The target, a LuxR family transcriptional regulator from Pandoraea: MEWGRQYARLVEMLDIAARETKSPAIQRSPFVDSRGNVQMDEITKFPIFGFNGKVLGIVTYRHDITRTIPPVRVYQIHRYFHPIAEAIKRSLVFFGADTDFLFLPTEAQIYVFLLRSERYSNKEIARFMGISDRTVECHCATLRNKIVDGDLAHVIHILKRKMSCDENSIQS

The starting nanobody: QVQLVESGGGLVQVGGSLRLSCVVSGSIPLYNPMGWYRQAPGKRREMVADIFFDGFALYAGSVKGRFTISRDNAKKTSYLQMNNVKPEDTGVYYCRLRSSRDYWGQGTQVTVSS

The site was mostly helical. With each chain numbered sequentially, the binder's CDR1 lay against target Glu107, Tyr111 and Met129, CDR2 covered target residues from Val72 to Tyr80, and CDR3 met target Arg79 and Tyr80. The framework reached target Trp3 and Gln27. All structures and effects on binding described here were computed, and none was measured.

## Candidate 1

Binder leucine 30 was mutated to tyrosine and aspartate 54 to threonine. Leu30 in CDR1 had no stable partner, while Asp54 in CDR2 formed a salt bridge with target Arg73. Predicted affinity fell, and the starting design was retained. The candidate could not be placed reliably; losing the salt bridge may have mattered, but neither mutation was isolated.

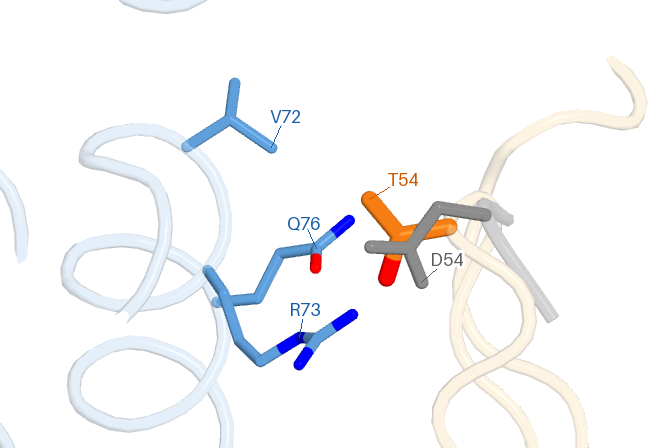
Aspartate 54 to threonine, overlaid on the earlier pose, with the old side chain gray, the new one orange, and target Val72, Arg73 and Gln76 blue. Each close-up shows one of several predicted models, with close polar atoms joined by dashes; the description keeps to bonds found in a majority of the models.

## Candidate 2

In CDR2, leucine 58, which rested on target Pro30, became phenylalanine. Predicted affinity rose sharply, making this the best design so far. The ring kept that contact and also reached target Trp3 and Tyr80, probably filling a hydrophobic patch that leucine could not span.

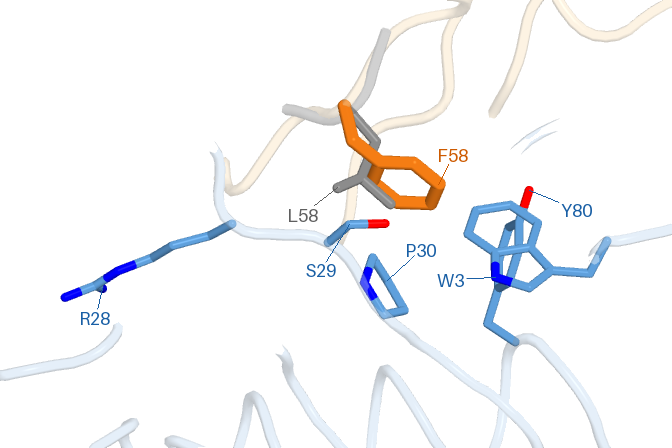
Leucine 58 to phenylalanine, beside target Trp3, Pro30 and Tyr80.

## Candidate 3

Binder aspartate 54, paired with target Arg73 and now also touching Ser169, was changed to valine. The mutation was predicted to be strongly deleterious and was dropped. No dependable pose emerged, but a nonpolar side chain would presumably leave the arginine without its countercharge.

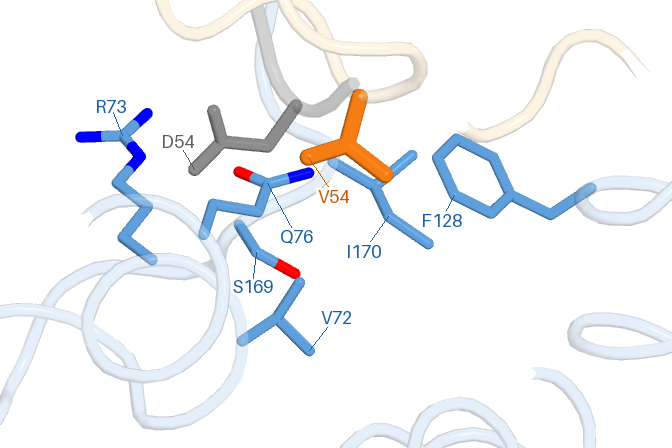
Aspartate 54 to valine, near target Arg73, Gln76 and Ser169.

## Candidate 4

Serine 100 in CDR3, which only grazed target Arg79 and Ile84, became aspartate. The modelled interface improved, and the mutation was kept. Asp100 merely brushed target Ile84, while binder Met47 regained its starting contact with target Trp3. Attraction to the target's nearby Arg79 is plausible, though the direct contacts offered little explanation.

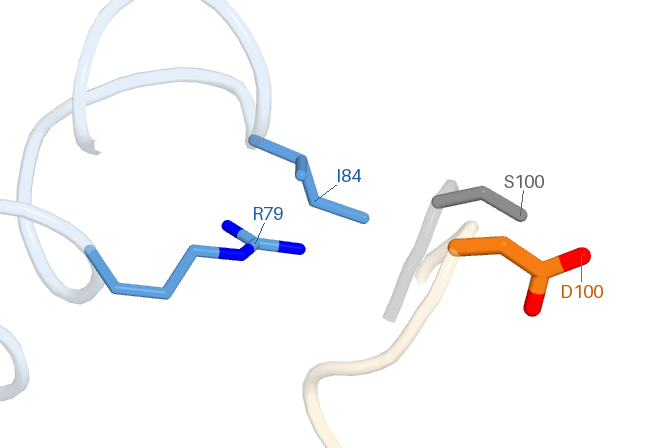
Serine 100 to aspartate, with target Arg79 and Ile84.

## Candidate 5

Binder phenylalanine 58, lying against target Trp3, Pro30 and Tyr80, was mutated to methionine. Predicted affinity increased, and Met58 was carried forward. It held the same partners, so a long, flexible chain may have fitted them more comfortably than a rigid ring. Elsewhere, binder Tyr31 gained contact with target Ala108 but lost its backbone hydrogen bond to target Tyr111.

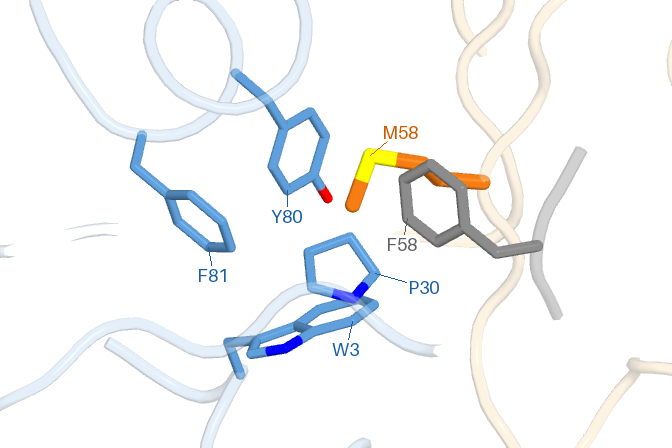
Phenylalanine 58 to methionine, among target Trp3, Pro30, Tyr80 and Phe81.

## Candidate 6

This candidate combined binder leucine 30 to isoleucine with phenylalanine 52 to alanine. Leu30 had come to touch target Met129 and Gly130, and Phe52 in CDR2 lay on target Gln76 and Arg79. Predicted affinity fell steeply, and neither mutation was kept. The pose was uncertain. Removing the ring probably left a gap, although the two effects were not separated.

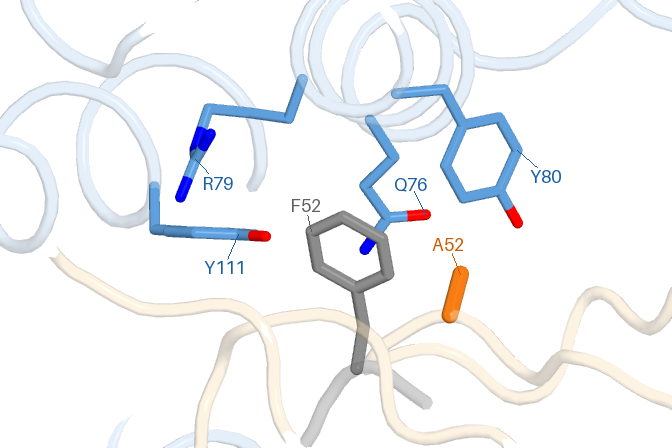
Phenylalanine 52 to alanine, facing target Gln76, Arg79 and Tyr80.

## Candidate 7

Phenylalanine 53 in CDR2, nestled against target Tyr111 and Phe128, became tyrosine. The modelled interface deteriorated badly, so Phe53 stayed. Tyr53 hydrogen-bonded to target Glu118 and exchanged target Tyr111 for Val72, while the binder shifted and CDR1 lost contacts with target Glu107, Met129 and Gly130. Accommodating the hydroxyl apparently cost more than its hydrogen bond returned.

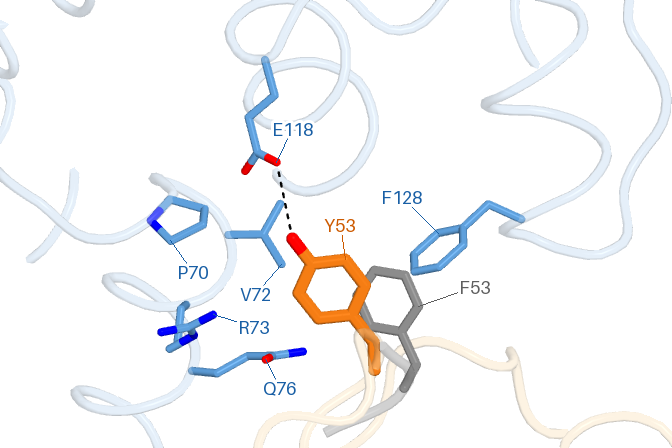
Phenylalanine 53 to tyrosine, with the earlier binder overlaid on the new pose near target Val72, Glu118 and Phe128.

## Candidate 8

Binder phenylalanine 53 was changed to serine and methionine 58 back to phenylalanine. The former had touched target Tyr111 and Phe128, the latter target Trp3, Pro30 and Tyr80. The pair was predicted to diminish binding greatly and was discarded. Ser53 traded its aromatic partners for a hydrogen bond to target Gln76, and Phe58 missed target Tyr80. Lost packing at position 53 likely contributed, but the reversal at 58 also undid an earlier gain.

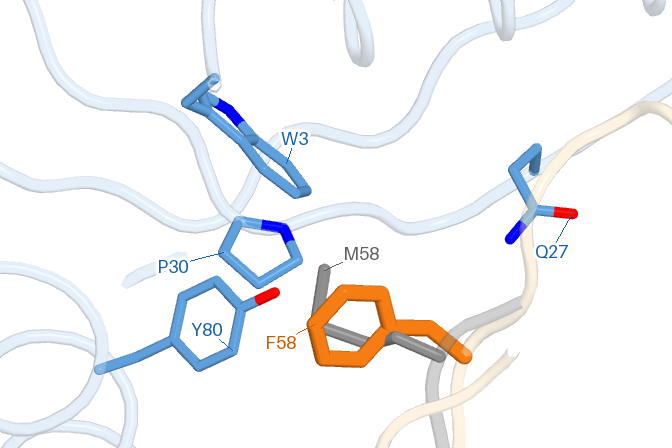
Methionine 58 to phenylalanine, with the earlier binder overlaid on the new pose near target Trp3, Pro30 and Tyr80.

## Candidate 9

Asparagine 32 in CDR1, in marginal contact with target Glu107, was mutated to aspartate. Predicted affinity decreased markedly, leaving the best design so far unchanged. The new carboxylate sat close to that glutamate. Since asparagine and aspartate are nearly the same shape, charge repulsion was the likely cause.

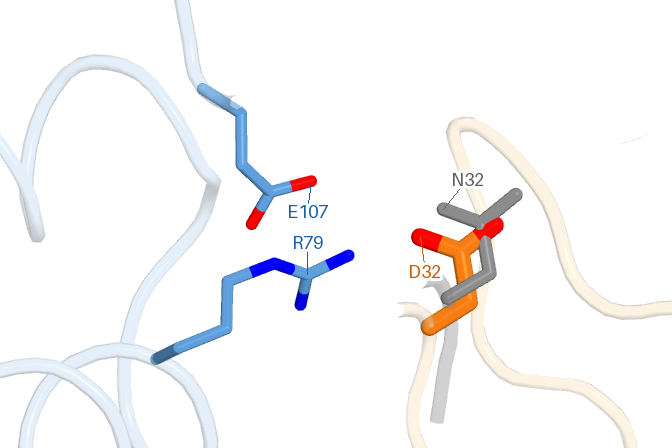
Asparagine 32 to aspartate, with target Arg79 and Glu107.

## Candidate 10

Binder tyrosine 31 and phenylalanine 56 were both changed to tryptophan. Tyr31 in CDR1 had contacted target Glu107, Ala108, Tyr111 and Met129; Phe56 in CDR2 had covered target Arg73, Gln76 and Ile77. Together they were predicted to boost binding, and both were kept. Each retained its partners, with Trp31 adding target Ile131 and Trp56 adding target Pro30. The larger rings probably buried more surface, though their shares could not be told apart here.

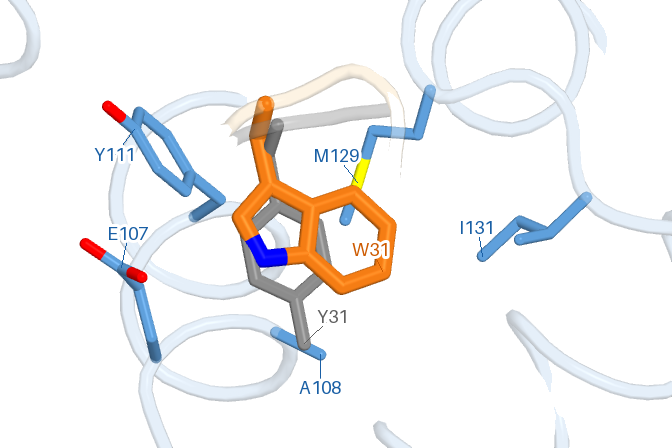
Tyrosine 31 to tryptophan, among target Glu107, Tyr111, Met129 and Ile131.

## Candidate 11

Binder tryptophan 31, set among target Glu107, Ala108, Tyr111, Met129 and Ile131, became phenylalanine. A large fall in predicted affinity followed, and Trp31 remained. The smaller ring lost Ile131 while keeping the other partners, suggesting that the indole's extra reach mattered.

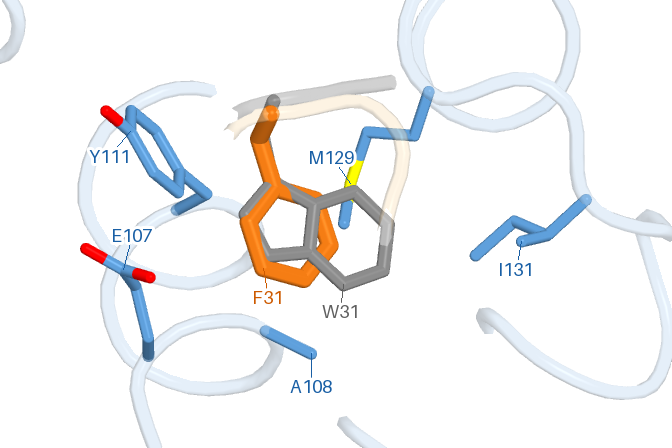
Tryptophan 31 to phenylalanine, beside target Ala108, Tyr111, Met129 and Ile131.

## Candidate 12

Binder phenylalanine 53 was mutated to methionine and aspartate 100 to tyrosine. Phe53 had leaned on target Tyr111 and Phe128, while Asp100 scarcely reached target Ile84. The combination was predicted to be deleterious and was set aside. Both replacements kept the same partners, so the contacts did not explain the result. Loss of either aromatic packing or negative charge could have been responsible.

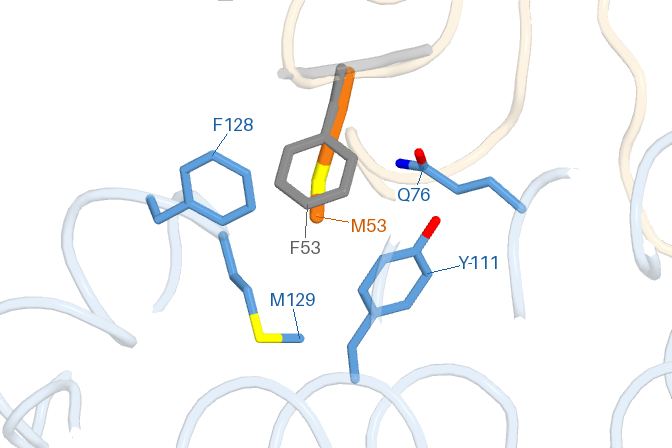
Phenylalanine 53 to methionine, near target Tyr111 and Phe128.

## Candidate 13

Here binder leucine 30 became tyrosine and serine 99 became phenylalanine. Leu30 had only skimmed target Met129 and Gly130, as Ser99 in CDR3 had target Arg79 and Ile84. The modelled interface deteriorated severely, and both were dropped. Tyr30 settled on Met129 and Gly130, hydrogen-bonding to the latter's backbone, and Phe99 met Ile84. However, binder Arg98 lost its packing against target Tyr80, and binder Lys64 left target Leu10. Bulk at the rim may have disturbed more valuable contacts.

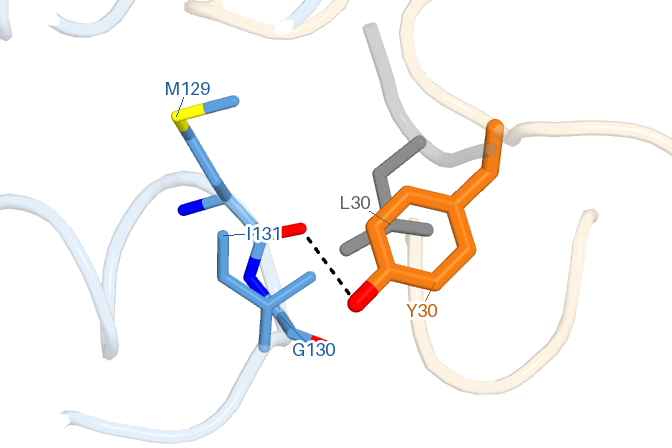
Leucine 30 to tyrosine, alongside target Met129, Gly130 and Ile131.

## Candidate 14

Binder leucine 30 was changed to isoleucine and aspartate 50 to tyrosine. Leu30 had lightly touched target Met129 and Gly130; Asp50 in CDR2 had lain against target Tyr80 and hydrogen-bonded to it. Predicted affinity rose, and this became the best design so far. Ile30 engaged target Met129, and Tyr50 lay on Tyr80 without the hydrogen bond. Binder Arg98 exchanged its packing on that tyrosine for hydrogen bonds to the backbones of target Arg79 and His82. These changes plausibly outweighed the losses, but neither mutation could be credited alone.

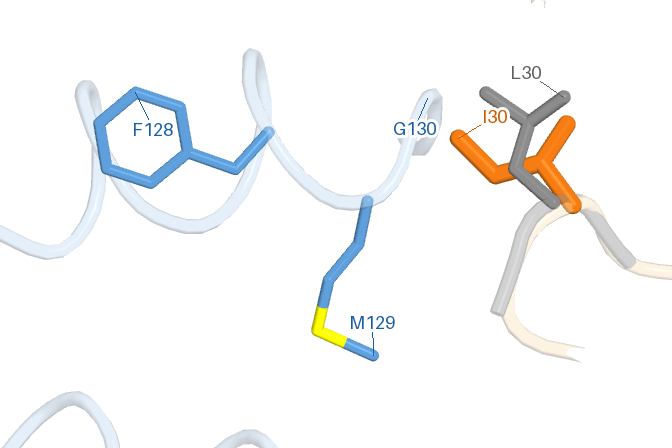
Leucine 30 to isoleucine, with target Phe128, Met129 and Gly130.

## Candidate 15

Binder tryptophan 31, still contacting target Glu107, Ala108, Tyr111, Met129 and Ile131, was mutated to leucine. Predicted affinity decreased, and tryptophan was retained. The binder shifted, with Leu31 losing target Glu107, Ala108 and Ile131 but forming backbone hydrogen bonds to target Gln76 and Phe128. These may have partly offset the lost packing, making the penalty milder than with phenylalanine.

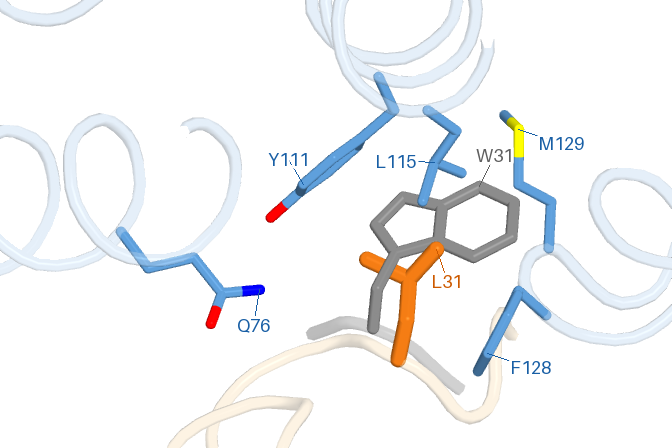
Tryptophan 31 to leucine, with the earlier binder overlaid on the new pose near target Gln76, Tyr111, Phe128 and Met129.

## The design and its interface

Candidate 14 was the best overall, with a confidently modelled interface and far higher predicted affinity than the start. Its new residues were Ile30, Trp31, Tyr50, Trp56, Met58 and Asp100.

Its sequence: QVQLVESGGGLVQVGGSLRLSCVVSGSIPIWNPMGWYRQAPGKRREMVAYIFFDGWAMYAGSVKGRFTISRDNAKKTSYLQMNNVKPEDTGVYYCRLRSDRDYWGQGTQVTVSS

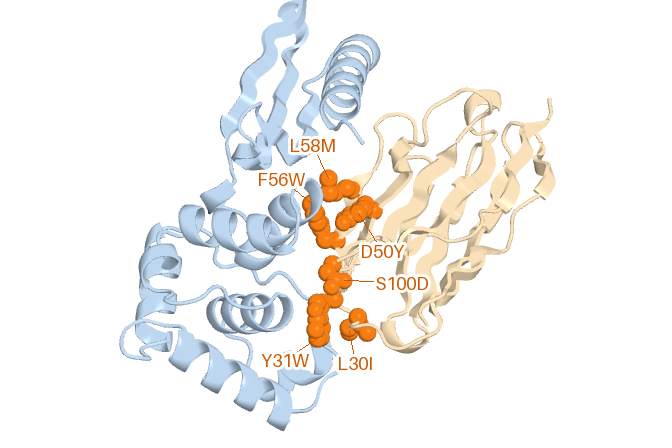
The whole final complex, with the target pale blue, the binder pale orange, and side chains that differ from the start as orange spheres.

The predictions favored a largely aromatic binding face. Binder position 31 did best with tryptophan, broad enough to span target Tyr111, Met129 and Ile131. Position 53 preferred a plain phenyl ring against target Tyr111 and Phe128, and position 58 a long hydrophobic chain, especially methionine, reaching target Trp3, Pro30 and Tyr80. Aspartate was favored at binder position 54, opposite target Arg73, and for less clear reasons at 100. Aromatics at binder positions 50, 52 and 56 covered the target helix from Arg73 to Tyr80, though their support, like that for Ile30, came only from paired mutations.

The predictions argued against shrinking binder residue 31, putting a hydroxyl at 53, removing the charge at 54, or placing an acid at 32 beside target Glu107. More tentatively, they disfavored stripping the ring from binder position 52 and adding bulky rings together at 30 and 99, even where those rings made new contacts.